Designing a minibinder against a DUF4279 domain-containing protein

The binder covered a broad surface of a DUF4279 domain-containing protein from Bacillales: a face of strands mixing aromatic, polar and charged side chains, together with neighbouring loops. Nothing was tested at the bench; all structures and effects on binding were computed.

Target sequence: MTIRLEAAVQISGSTFSPLLVEEKTGLLLSRKLEVGGLTTTGPFKGTPSSFGSASLYPPPNLSTSNDVYAELDWIVNELSLHIASIKSSGADDIYIDVAVYYKDQCNFALEPELLRKIAGLKIAFWVSCYEEIVD

Starting binder sequence: QKRELTQLEQMQKFVRENHNVPYDAPKKRSELTEEELSGNAENAPPRSLRELFLFGTDEEIEEIERRRNQ

Predicted structure:
Amino acid sequence: MTIRLEAAVQISGSTFSPLLVEEKTGLLLSRKLEVGGLTTTGPFKGTPSSFGSASLYPPPNLSTSNDVYAELDWIVNELSLHIASIKSSGADDIYIDVAVYYKDQCNFALEPELLRKIAGLKIAFWVSCYEEIVD
Amino acid sequence: QKRELTQLEQMQKFVRENHNVPYDAPKKRSELTEEELSGNAENAPPRSLRELFLFGTDEEIEEIERRRNQ
Repeated sequence: MTIRLEAAVQISGSTFSPLLVEEKTGLLLSRKLEVGGLTTTGPFKGTPSSFGSASLYPPPNLSTSNDVYAELDWIVNELSLHIASIKSSGADDIYIDVAVYYKDQCNFALEPELLRKIAGLKIAFWVSCYEEIVD
Repeated sequence: QKRELTQLEQMQKFVRENHNVPYDAPKKRSELTEEELSGNAENAPPRSLRELFLFGTDEEIEEIERRRNQ
């Protein structure tokens, strides 16, 4: 049995501009909300946002990789390169968001070099484990 | 009296209060269409509590709160 590990970054801040991050870094962000932007659902729909928000997802081709850690490695490496630019664009709430899908046992290991890189970012690391029920 | 929370603080509170609530797994990224993977589609599913709070339907958000109060 193998697990599936999906990784992303969740980014927000009261002055955060996703578009400025994209311009500075070349990253492609998802679920972008600029300060002053509008949403069509949720509790703030129709009201200009007082904060910015975005997600960073790995390239789609990593979603089918045989390397369980491909997405997490990519996320950590990109953050290592760009965290200063993300923060200077107004981000003050940044965390790595990991989803683990498993069928029997939720077993994974983080190697020391990866842990060192994550710790050096000084951001939270979240893990949600989702049991897949098989018929 | 407590001061009123900013929009950002309200979102952060939702995420903090609900991250331990049992809820349905997000659809795996290997199961998404190319447009959904881009995250630009209006109908792309939320993949985090933060995205759920900002972009989810009222019913989806209320369901999480119901489960938290169970």

The binder's first helix lay against target F44, F51 and W126. A long loop then ran past target Y130, Y101, E6 and R31, and the second helix met target Q10, S53 and P43. Each mutant was compared with the reference, the best design up to that point, which was initially the starting binder. Substitutions always refer to the binder.

For the A25->G + P26->I + K28->R mutant, binding to the target probably persisted unchanged. Loop positions 25 and 26 lost their hold on target Y130 and Y101, while R28 kept the salt bridge to target E132 despite lying near the like-charged R4. Binder H19 gained a hydrogen bond to target S128, perhaps compensating. The reference stayed.

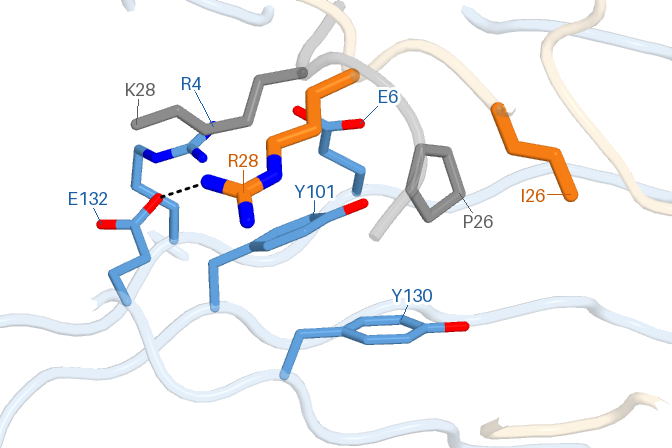
K28->R and P26->I are shown near target R4, Y101, Y130 and E132, with old side chains gray, new ones orange and target residues blue. Each close-up shows one of several predicted models, with close polar atoms joined by dashes; some don't hold up in repeat predictions, and the text doesn't count them.

Following V15->R, the complex was predicted to be more stable. In the first helix, valine had touched only target W126. Arginine kept that contact, packed on target Y95 and formed a salt bridge with D93. A long chain with a charged tip seemed well suited to aromatic rings beside an acid. This mutant became the reference.

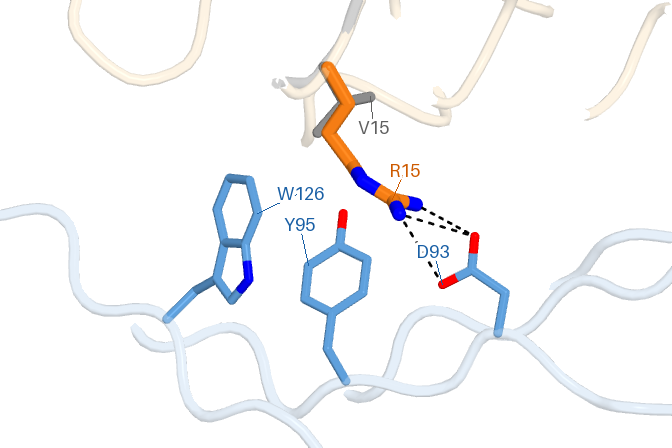
V15->R is shown with target D93, Y95 and W126.

For R15->S + R50->K + E51->Q, the computed call was worse. Serine gave up target D93 and Y95. In the second helix, lysine lost arginine's hydrogen bonds to target Q10, S53 and S55, and Q51 could hydrogen-bond to target R31 but no longer pair with its charge. Any of these losses could have mattered, and none was carried forward.

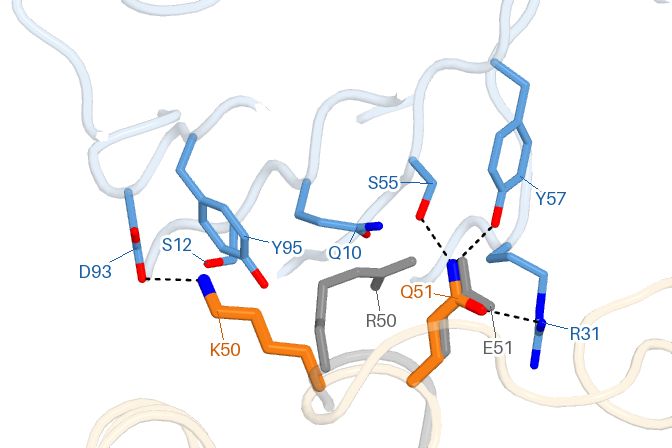
R50->K and E51->Q are shown with target Q10, R31, S55 and Y57.

Predicted binding, given A44->Q + R50->Q + D58->W, rose. Loop position 44 kept its backbone hydrogen bond to target R31. Q50 traded arginine's wider network for hydrogen bonds to target S53 and the I11 backbone. In the third helix, W58 settled against target G42 and P43, a surface that could suit a flat ring. The credit could not be divided, and all three entered the reference.

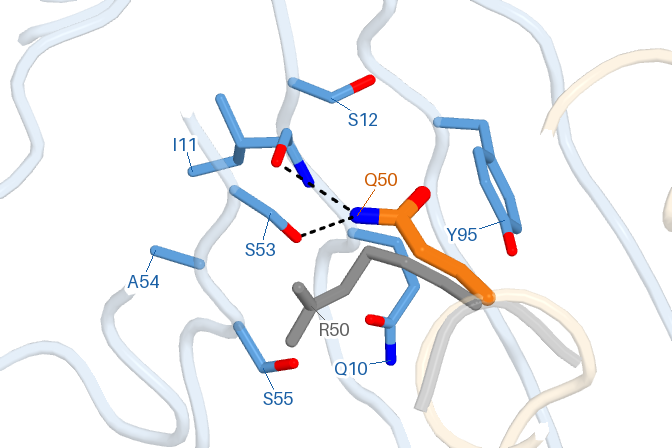
R50->Q is shown with target Q10, I11, S53 and S55.

The modelled outcome of L54->N for engagement of the target was no change. This second-helix leucine had packed on target L33 and F51. Asparagine kept F51 and hydrogen-bonded to target S53, but binder Q50 lost its own bond to that serine. The exchange apparently balanced, and the reference kept leucine.

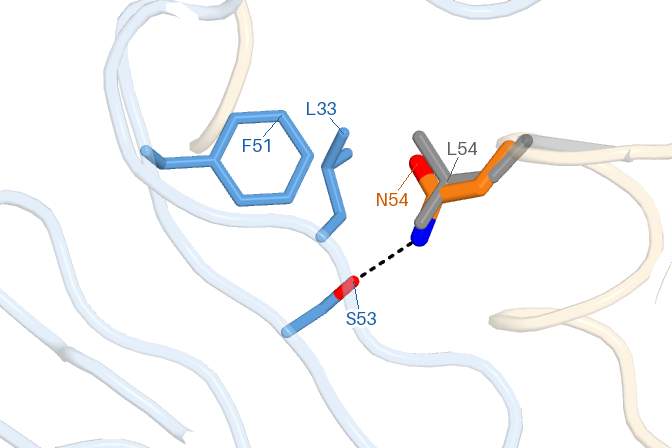
L54->N is shown with target L33, F51 and S53.

Expected affinity after K27->R + P45->M + Q50->R was reduced. Loop position 27 only grazed target Y101 either way, and M45 lost proline's backbone hydrogen bond to target R31. R50 recovered its old network, but binder S48 and E51 stopped hydrogen-bonding to target Q10. A well-connected residue may thus have displaced its neighbours' bonds. The mutant was dropped.

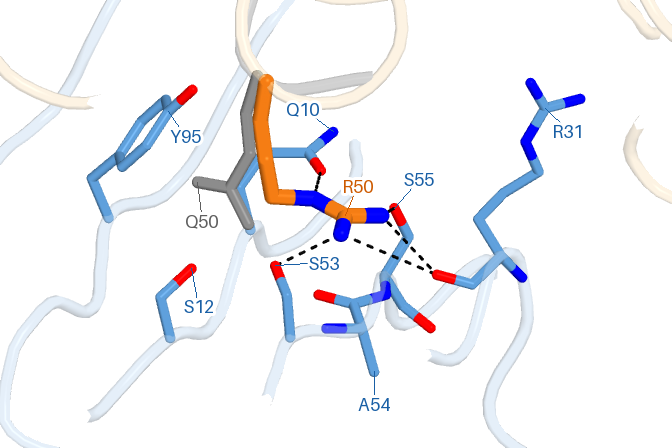
Q50->R is shown with target Q10, R31, S53 and S55.

For the N40->D + A41->G + Q44->A mutant, predicted binding remained about the same. N40, in the long loop, had made no lasting contact, whereas D40 hydrogen-bonded to the backbone of target R31 and K32. However, G41 largely let go of R31, possibly cancelling the gain. Position 44 kept its backbone bond, and the reference stood.

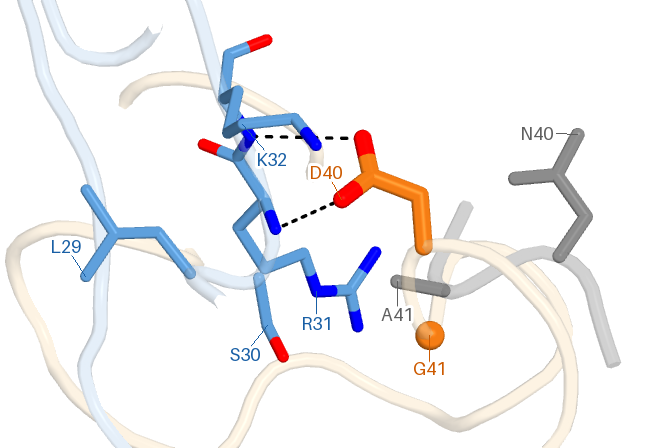
N40->D and A41->G are shown near target S30, R31 and K32, with the old binder laid onto the new pose.

Following K28->R + G56->R + W58->D, the modelled complex was far less stable. R28 still paired with target E132, but D58 lost tryptophan's packing on target G42 and P43, and R56 lost a backbone hydrogen bond to T41. Glycine allows backbone angles that other residues resist, so replacing it just after the second helix may have been costly, though this was not isolated. The mutant was discarded.

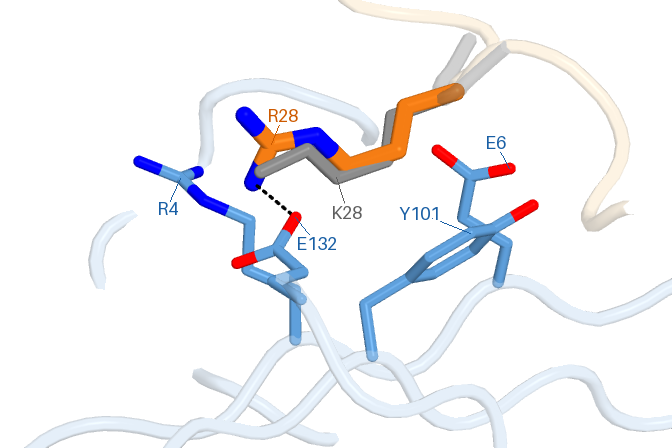
K28->R is shown with target R4, E6, Y101 and E132.

L37->R + S48->T + E51->D drew a prediction of worse binding. In the loop, R37 still lay on target P60, but T48 lost serine's hydrogen bond to target Q10. D51 kept the salt bridge with target R31 while losing the bonds to Q10, S55 and Y57, plausibly because aspartate was too short. The reference was retained.

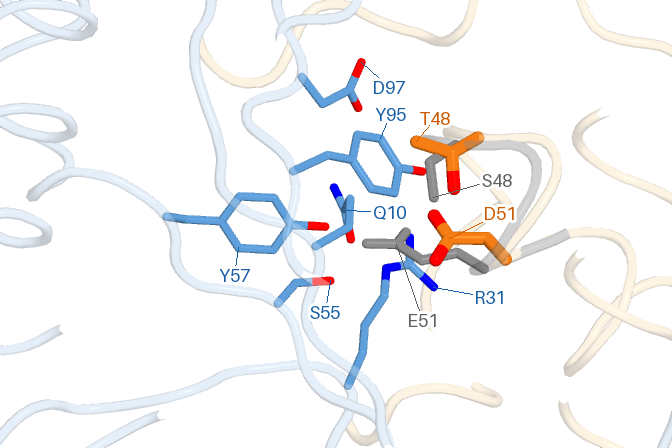
E51->D and S48->T are shown with target Q10, R31, S55 and Y57.

Computed binding, given R15->V + K28->R + A41->D, dropped. Valine surrendered target D93 and Y95, and R28 again lay near the positive target R4 while pairing with E132. D41 added contacts with target S30 and the R31 backbone, but the combination still fell short and was not kept.

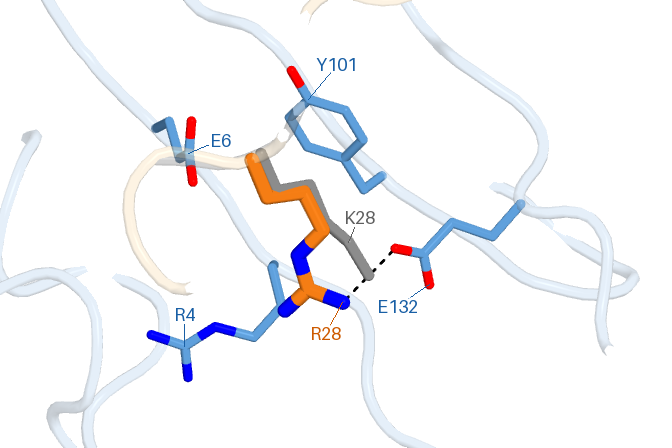
K28->R is shown with target R4, E6, Y101 and E132.

The predicted outcome of R15->V alone was a loss. Only the packing on target W126 survived at this position, and binder Q12 also lost its hydrogen bond to target D93. This reversal confirmed the model's preference for arginine and suggested that valine could explain much of the preceding result. R15 stayed.

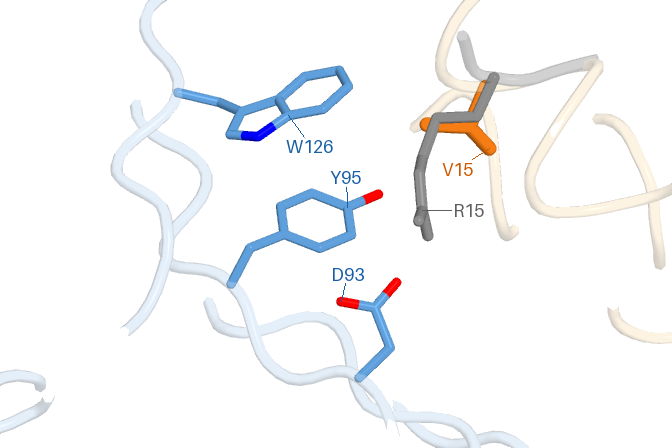
R15->V is shown with target D93, Y95 and W126.

Modelled affinity after Q7->Y + H19->W + Q50->F was greatly reduced. In the first helix, Y7 still packed on target F44 and F51 but lost glutamine's hydrogen bonds to the backbone of target P48 and S50. F50 likewise replaced hydrogen bonds with packing, while W19 simply stayed on target W126. The rings probably left polar groups without partners, and the mutant was set aside.

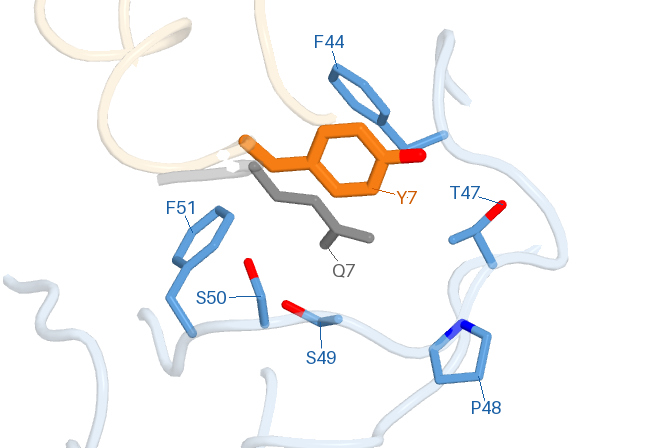
Q7->Y is shown with target F44, P48, S50 and F51.

For the Q10->N + A41->F + F55->Y mutant, binding probably held level. The shorter N10 no longer reached target F44 from the first helix, and F41 left target R31 for S30 and Y57. In the second helix, Y55 kept its packing on target R31 and T39 but hydrogen-bonded to the R31 backbone instead of T41. These trades seemed to even out, leaving the reference in place.

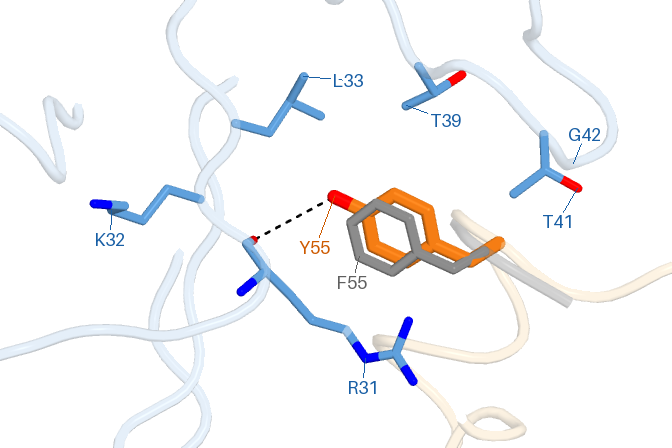
F55->Y is shown with target R31, T39 and T41.

Following N40->D + A41->G + L54->N, the complex was computed to be more stable. D40 bonded to the backbone of target R31 and K32 and now also formed a salt bridge with K32, while G41 kept its backbone bond to R31. N54 exchanged packing on target L33 and F51 for a hydrogen bond to S53. Each substitution had appeared in a neutral mutant, so the benefit seemed to depend on context. All three joined the reference.

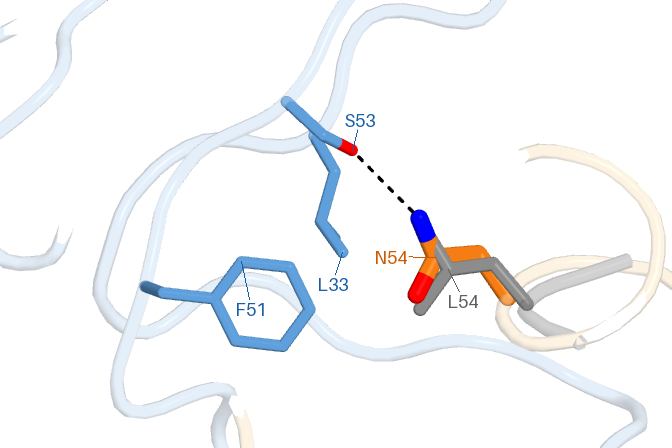
L54->N is shown with target L33, F51 and S53.

For Q12->G + R29->E + F53->Y, the model's call was far worse. G12 lost the hydrogen bond to target D93, and glycine also tends to weaken helices. E29 put a negative charge in the loop beside target E6 and E71, a likely source of repulsion. Y53 packed on target P43 and F44 as phenylalanine had. The reference was unchanged.

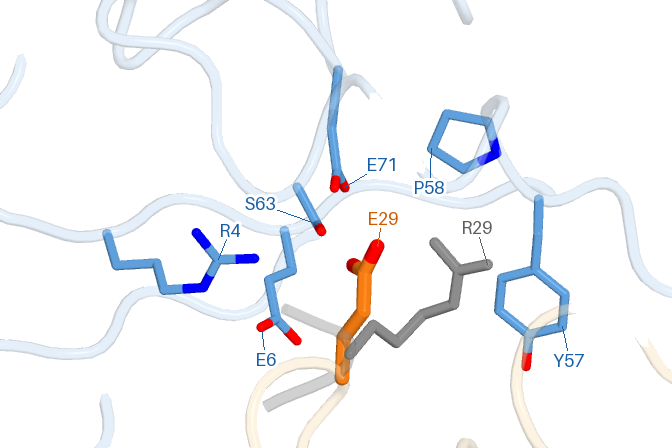
R29->E is shown with target E6, Y57, S63 and E71.

Predicted binding, given R29->I + S30->A + D40->E, fell sharply. Binder positions 29 and 30 both lost their backbone hydrogen bonds to target E6, and E40 retained none of aspartate's contacts despite having the same charge. The long loop appeared to have come loose in two places, and the mutant was abandoned.

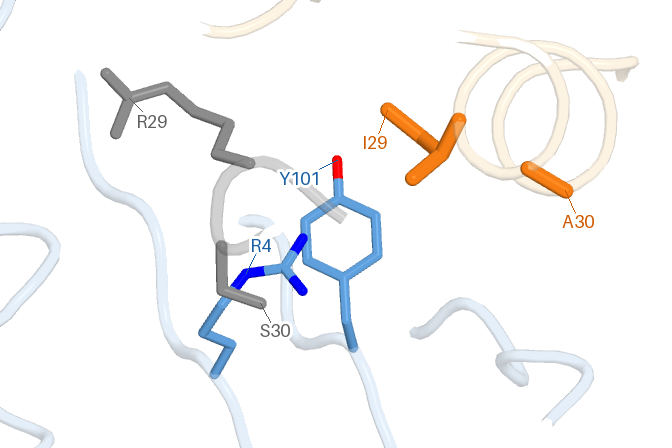
R29->I and S30->A are shown near target R4 and Y101, with the old binder laid onto the new pose.

The expected outcome of K28->E for engagement of the target was a loss. Lysine had paired with target E132. Glutamate still packed on target Y101 and found a salt bridge with R4, but sat close to the acidic E6 and E132. This lone substitution suggested that repulsion outweighed the new pairing, and lysine was kept.

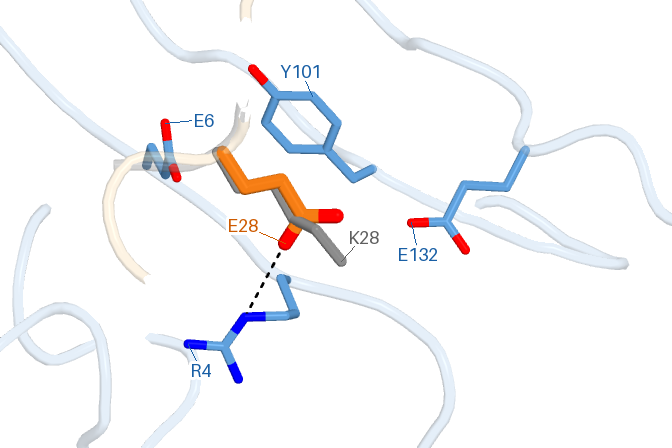
K28->E is shown with target R4, E6, Y101 and E132.

Computed affinity after L8->Q + R15->M + R29->Y was much reduced. In the first helix, Q8 stayed on target G13 and F51 and added hydrogen bonds to S12, S14 and D92. M15 covered target Y95 and W126 without a charge for D93, and Y29 kept its backbone bond to the acidic target E6. Losing both positive charges may have outweighed the new bonds. Nothing was carried forward.

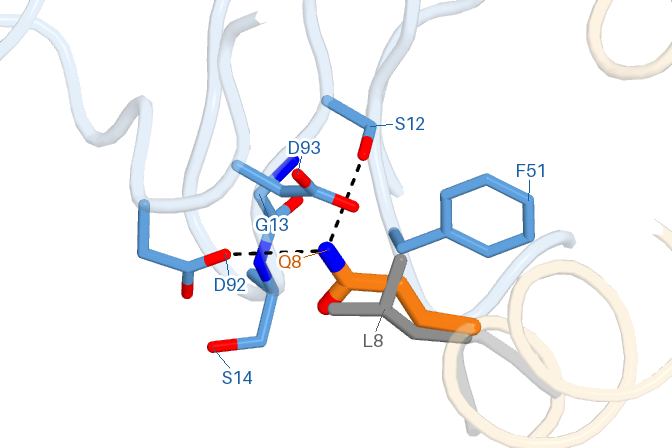
L8->Q is shown with target S12, S14, F51 and D92.

For the K28->Q + S48->G + Q50->E mutant, binding probably deteriorated greatly. Q28 offered target E132 a hydrogen bond in place of a salt bridge, G48 lost target Q10, and E50 turned from the target's I11 backbone to Y95. Binder N54 also lost its bond to target S53. The polar centre of the interface seemed disrupted, and the reference held.

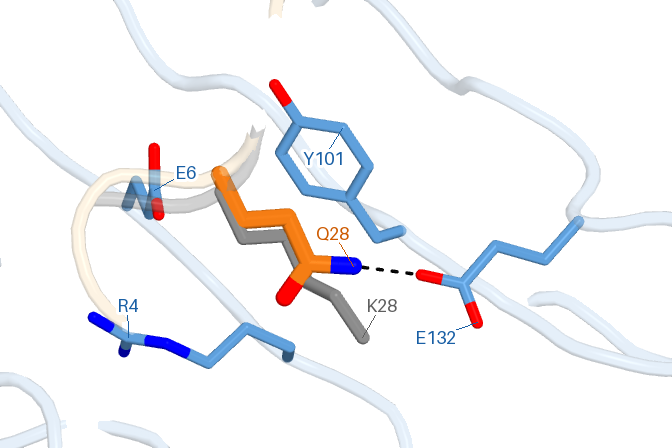
K28->Q is shown with target R4, E6, Y101 and E132.

The best design overall carried V15->R + N40->D + A41->G + A44->Q + R50->Q + L54->N + D58->W. It was predicted to bind far better than the starting binder, with a confidently modelled interface, although W58 no longer made a steady contact.

Final binder sequence: QKRELTQLEQMQKFRRENHNVPYDAPKKRSELTEEELSGDGENQPPRSLQELFNFGTWEEIEEIERRRNQ

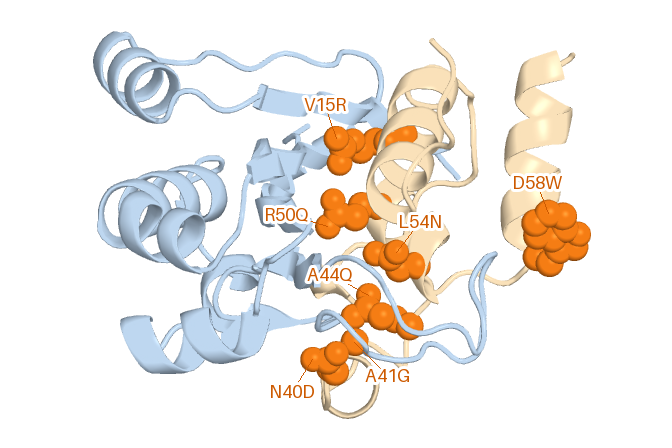
The whole final complex is shown with the target pale blue, the binder pale orange and side chains that differ from the start as orange spheres.

The predictions most clearly favored positive binder residues beside the target's acids: arginine at 15, spanning target D93, Y95 and W126, and lysine rather than glutamate at 28, beside target E132. With less certainty, because the substitutions came in groups, they favored R29 near target E6 and a short acid, D40, against target R31 and K32, accompanied by G41 and N54.

They also favored polar side chains of suitable reach: binder Q7 for the backbone of target P48 and S50, binder S48 for target Q10, binder Q50 for the target's I11 backbone, and binder E51 for target R31, S55 and Y57. Nonpolar binder residues L8, M11, F53 and F55 covered target F51, F44, P43 and T39, with G56 lying against target T41 and G42. The changes to avoid, on these predictions, were small or uncharged residues at 15, acids at 28 or 29 and, more tentatively, rings at 7 or 50, a bulky residue at 56, and altered side-chain length at 40 or 51.